# Designing a minibinder for a Postia placenta NTF2 domain-containing protein

Target: MSEPLRPVVLTLTAWMEDRLKAIYSATTAAAFDEAFDAFLAKHAHITVNGKQLSREHYKQHLRKEKNDELSAKVTISDTVEVPANSAKPSNAGNVGVFFTAAITNHLIKTSNVNSSLNVMYVVSSGVFRNGTY

Starting binder, 91 residues: GRVVYVWLLELPPGMSREEIAELFRRLFDDMEVAIIENVPPEESEAFLEAIEEMQAFLEELMELDPEDPEDVLEKASEFLRSARERRRRRR

This is the structural model for those sequences.
């Protein structure tokens, strides 16, 4: 390693925060697609304000919020982590993140998205009821 | 790993207390259903425990009079932090 850093064991919460920031801060289609695909399973179930969205509709929902984005600042107010198995806390669990995304466009207007984002996270080879992630 | 379920609540300005409480109630109901339907029974107890603690949050939310979605999120954060502390202590 050319610049050694202390190894970091990411908790589910730390992972979630990094993914959220990557999504909102992406300013190119390629960066956004990469961040979005690294966040969601292929067959994820998604609900926004009680309305179920397809994976593609959720992707477009985020693109609309980020329309003409110059920059974004994500401020995390709190997180809650509930592991599915306390003996293996990084394998699966629920993570809630309460945050504000301040998105500034090229006209230097800022919009705020205030959200409670709650997710069920699993390691890629985990077993789910329908058997696929 | 990847996220397999997302429950997003976006709180626009001017949403009433009753509308916010309804969004949280739907969140908790959806999470419970997803856990029952998709998590192996031997792993589900911790997920369901979090829902019980959040139901107490819904009752507390109905007693608040916040006009600002940011204030509601701050109160929700305080509640969840307290629940984490109680769970960590193990009664």

The target site consists mostly of strands, including A44–V48, S77–P83 and V113–S124, with neighboring loops and helices. All structures and binding outcomes here are computational predictions, not measurements. Each variant mutates the running best and replaces it only if predicted to bind better.

## Variant 1

Will Y to F at position 5, with E to D at 43, make binding worse?

Prediction: No, better, and both carry forward. The start has no reliable pose, but now the binder's F5, in strand 1, packs against target H45, M120 and F128 and pairs backbones with M120. Binder D43 only grazes target A84. Neither mutation can be credited alone.

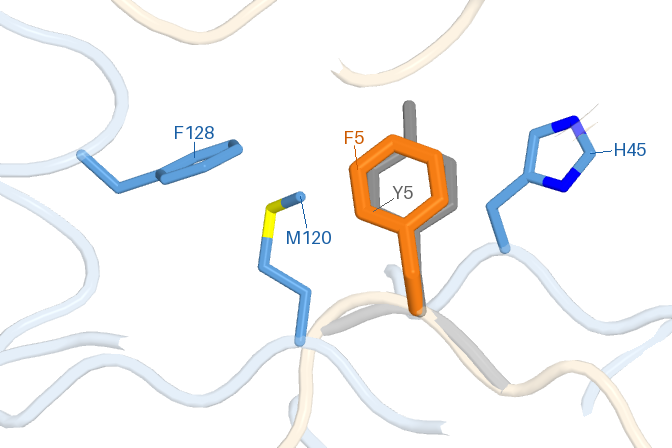
Y to F at position 5 beside target H45, M120 and F128, with the old side chain gray, the new orange and the target blue. Each close-up shows one of several predicted models, with close polar atoms joined by dashes; the description keeps to bonds found in a majority of the models.

## Variant 2

What's the verdict on V to I at position 3 and V to F at 39?

Prediction: Indifferent, so neither is kept. Binder I3 packs against target W15, F39, L40 and V119, as valine does. The binder's new loop phenylalanine reaches target A84 and A92 as well as M120, without evident benefit.

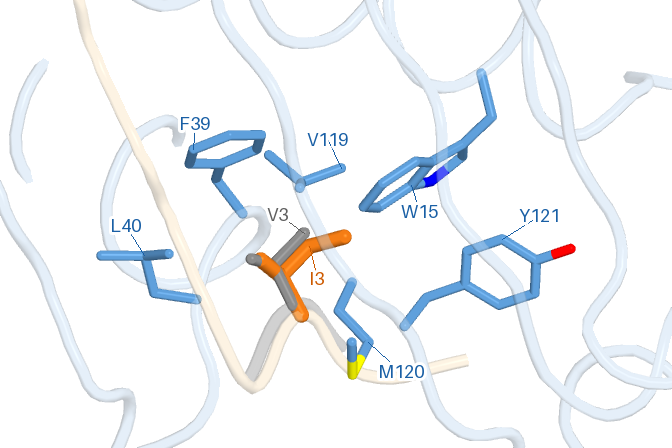
V to I at position 3 near target W15, F39, L40 and V119.

## Variant 3

Would V to R at position 3, W to F at 7 and F to L at 47 be preferred?

Prediction: No, the running best binds far better, and the variant finds no convincing pose. Arginine puts charge in a hydrophobic spot. The smaller replacements may also weaken packing, of binder W7 against target N118–M120 and of binder F47 against target V82 and A84.

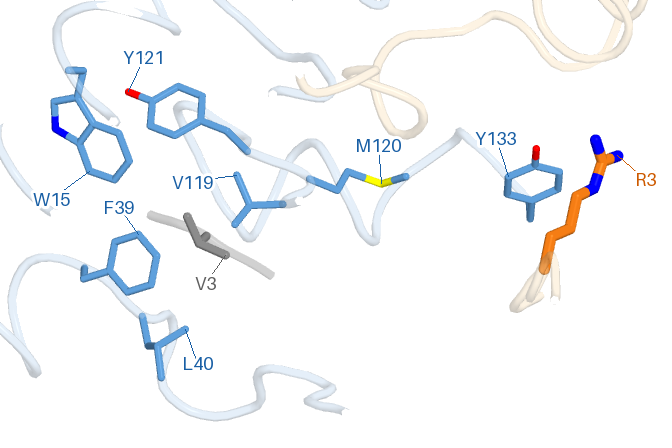
V to R at position 3, overlaid on the earlier pose near target W15, F39 and L40.

## Variant 4

What is expected from V to I at position 3 and E to K at 37?

Prediction: Probably much weaker binding, with no dependable pose. Variant 2 tolerates the isoleucine, so suspicion falls on the charge reversal in helix 1. Yet binder E37 has no steady target contact, so the contacts offer no explanation.

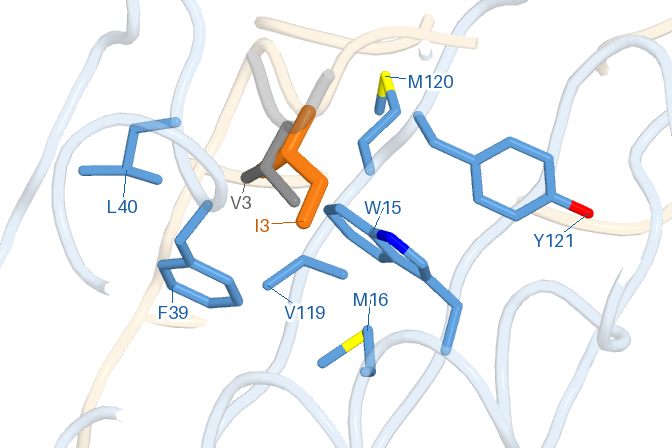
V to I at position 3 among target W15, M16, F39 and L40.

## Variant 5

Gain, loss or no change from A to E at position 46 and S to P at 77?

Prediction: No real change, and neither is kept. Binder position 46 loses a faint touch on target V82. In helix 3, proline packs against target D78 and F98, where serine only skims the surface, but other contacts slip away.

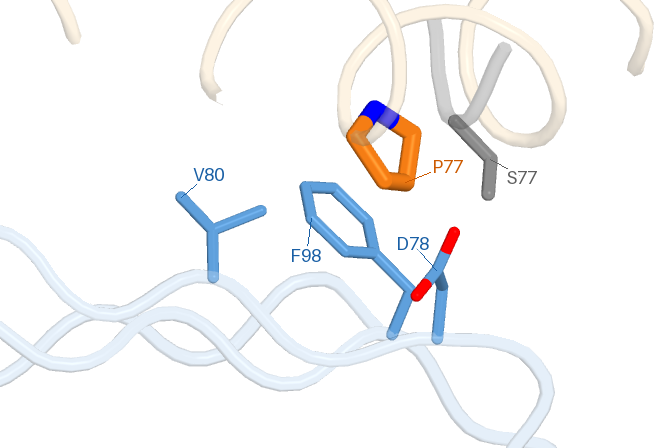
S to P at position 77 near target D78, V80 and F98, with the old binder overlaid on the new pose.

## Variant 6

How do W to H at position 7, R to K at 26 and L to I at 80 stack up against the running best?

Prediction: Far behind, without a trustworthy pose. Beforehand, these positions rest on target N118–M120, on G50, and on D78, V80 and F98, respectively. Losing tryptophan's broad ring may hurt, but its effect is not isolated.

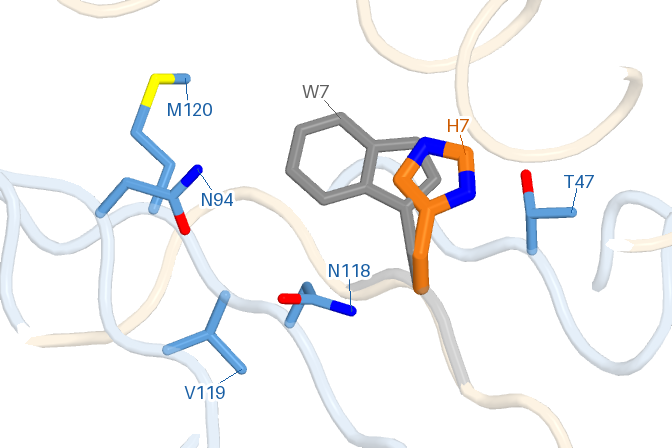
W to H at position 7 near target T47, N118 and M120.

## Variant 7

Will I to M at position 35 and E to M at 37 make binding worse?

Prediction: Yes, far worse, and no clear pose emerges. Binder I35 only brushes target M120, and binder E37 has no steady partner, so contacts don't explain this. Both variants that replace E37 fare badly, hinting at an indirect role.

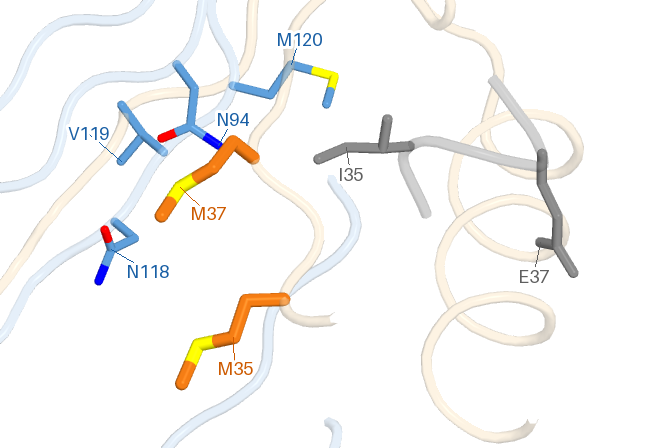
I to M at position 35 and E to M at 37, overlaid on the earlier pose near target N118 and M120.

## Variant 8

What's the verdict on G to S at position 1 and V to E at 3?

Prediction: Favorable, with stronger binding, and both carry forward. Binder S1 replaces glycine's glancing contacts with hydrogen bonds to target S124. Binder E3 trades valine's hydrophobic packing and backbone bonds to target F39 and A41 for a hydrogen bond to H45 and backbone pairing with V122. The strand's tip appears to settle into a more polar arrangement.

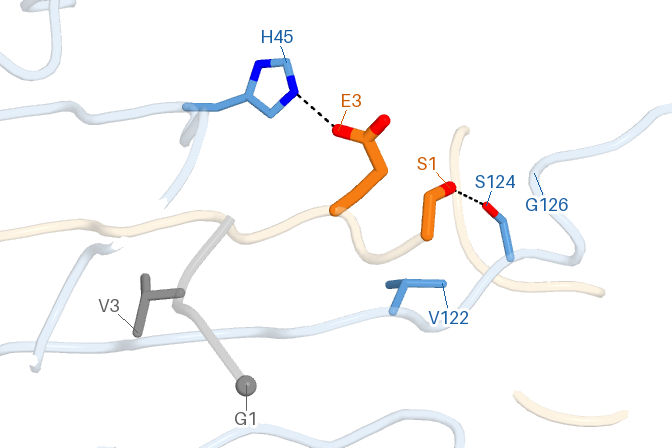
G to S at position 1 and V to E at 3 near target H45, V122 and S124, with the old binder overlaid on the new pose.

## Variant 9

Would E to R at position 3 and L to I at 23 be preferred?

Prediction: No, the running best binds far better. Binder R3 keeps the backbone bond to target V122 but loses the hydrogen bond to H45. Binder position 23 packs against target N49 either way, making the charge reversal the likelier cause.

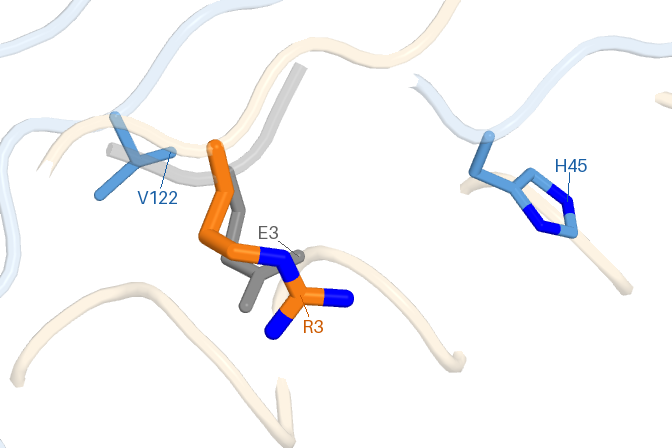
E to R at position 3 beside target H45 and V122.

## Variant 10

What is expected from A to G at position 34 and D to W at 43?

Prediction: Probably greatly diminished binding, with the pose uncertain. Binder D43 by now hydrogen-bonds to target N85, a role bulky tryptophan may not fill. Binder A34 hardly meets target M120, but glycine could loosen helix 1.

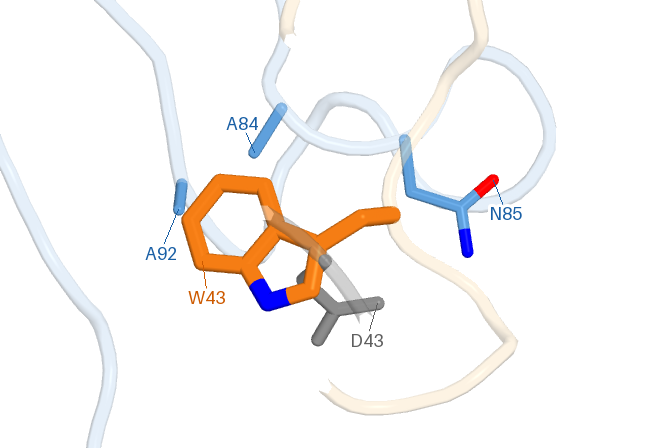
D to W at position 43, overlaid on the earlier pose near target A84, N85 and A92.

## Variant 11

Gain, loss or no change from L to D at position 8, A to Y at 50 and A to H at 76?

Prediction: A large gain, and all three carry forward. Binder D8 keeps leucine's backbone bonds to target T47 and N49 and adds hydrogen bonds to Y58 and S115, whose hydroxyls plausibly suit a carboxylate. Binder Y50 extends packing from target V82 to V80. Binder H76 packs against target F98 and hydrogen-bonds to S116, where alanine has no lasting contact. Any of them may contribute.

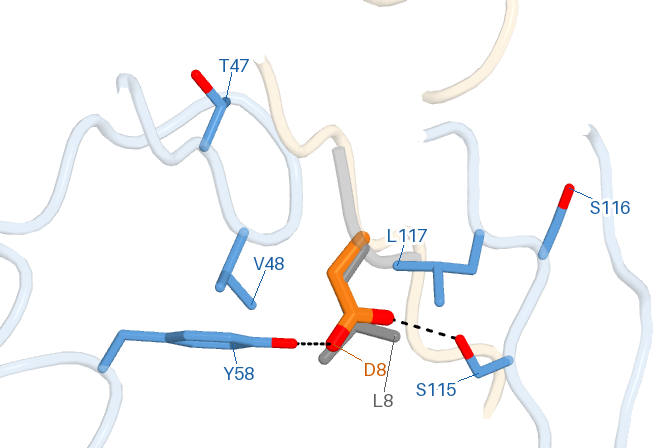
L to D at position 8 among target T47, Y58, S115 and L117.

## Variant 12

How do F to A at position 5, L to M at 11 and D to N at 43 compare with the running best?

Prediction: Behind it. Binder A5 keeps its contact with target M120 but loses the ring's packing against H45. Binder M11 adds packing around target F98 and N114–S116, apparently too little to compensate. Binder position 43 remains peripheral.

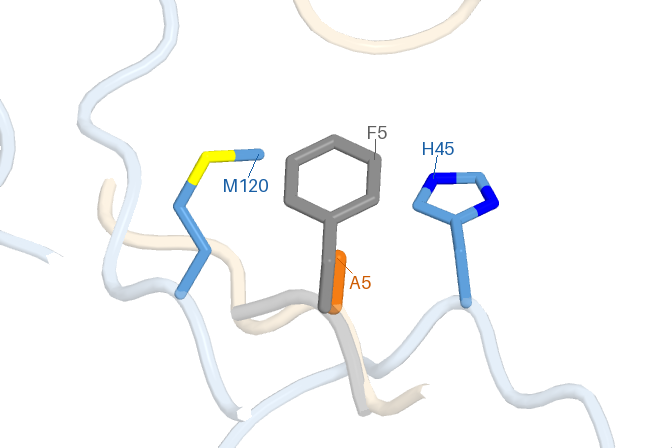
F to A at position 5 beside target H45 and M120.

## Variant 13

Will V to L at position 4, W to H at 7 and L to R at 9 make binding worse?

Prediction: Yes, far worse, with no credible pose. The original residues pair backbones with target H45, N118 and S116, respectively. Changing them together may unsettle the strand and sacrifice tryptophan's packing against target T47 and M120.

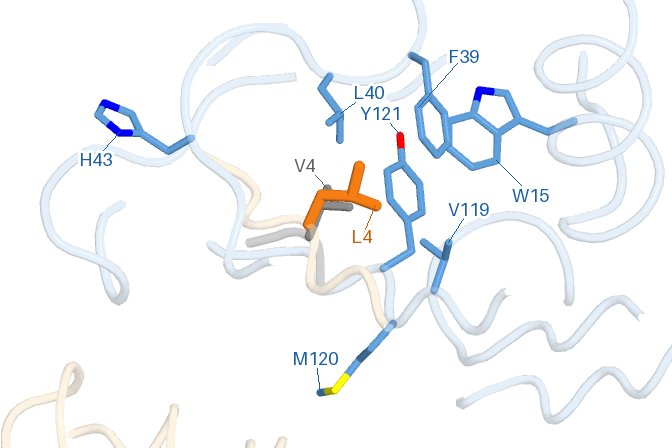
V to L at position 4 near target W15, F39, L40 and H43.

## Variant 14

What's the verdict on A to L at position 34 and F to Y at 47?

Prediction: No real change, so the running best stays. Binder Y47 gains hydrogen bonds to the target backbone at G93 and Y121 but loses packing against V82 and A92, perhaps an even trade. Binder position 34 still only grazes target M120.

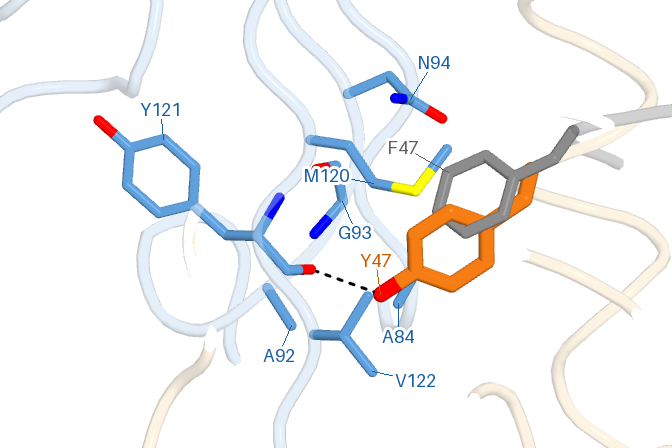
F to Y at position 47 near target G93, M120 and Y121.

## Variant 15

Would L to F at position 27 and M to R at 31 be preferred?

Prediction: No, the running best binds far better, and the variant cannot be placed reliably. Binder M31 packs against target N118, which binder L27 lightly touches. Arginine's charge or phenylalanine's bulk may fit poorly there.

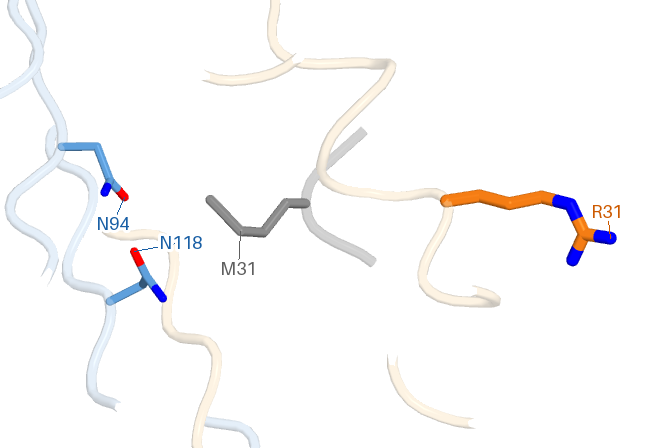
M to R at position 31, overlaid on the earlier pose near target N94 and N118.

## Variant 16

What is expected from L to Y at position 27 and R to K at 81?

Prediction: Probably unchanged binding, and neither is kept. Binder Y27 adds hydrogen bonds to target S116, L117 and N118, while binder K81 loses arginine's salt bridge to target D78. These effects may cancel. Tolerance of this ring points toward arginine as variant 15's problem.

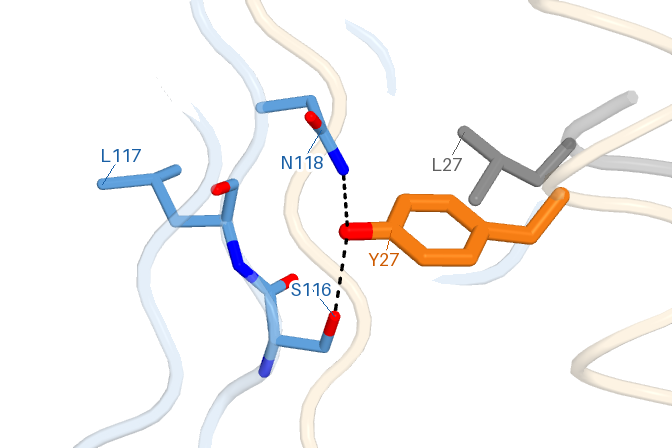
L to Y at position 27 beside target S116, L117 and N118.

## The overall best

Variant 11 is the best design, predicted to bind far better than the start and with a confidently modelled interface.

Final binder: SREVFVWDLELPPGMSREEIAELFRRLFDDMEVAIIENVPPEDSEAFLEYIEEMQAFLEELMELDPEDPEDVLEKHSEFLRSARERRRRRR

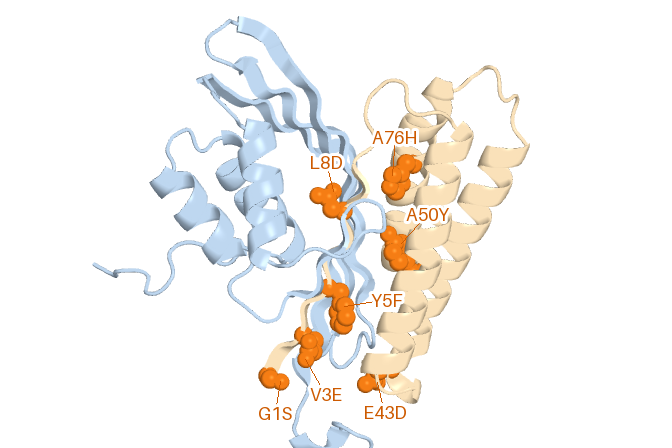
The final complex, with the target pale blue, the binder pale orange and side chains that differ from the start as orange spheres.

## What this target wants

The predictions favor a binder strand that pairs backbones with target H45–N49 on one side and N114–S124 on the other. Along it, they favor aromatic F5 and W7 over target M120, and polar S1, E3 and D8. Binder E3 meets target H45 and forms a salt bridge with R129, while binder D8 bonds to target Y58 and S115.

On the binder's helices, the favored side chains are rings at 47 and 50 near target V82, H76 and L80 against target F98, M31 against target N118, and arginines at 81 and 84 opposite target D78.

The predictions discourage arginine at binder positions 3 and 31, smaller residues at 5 and 7, replacing E37, and combining G34 with W43, though each warning comes from mutations made together. Extra hydrogen bonds bring no predicted gain in variants 14 and 16, where other contacts are lost.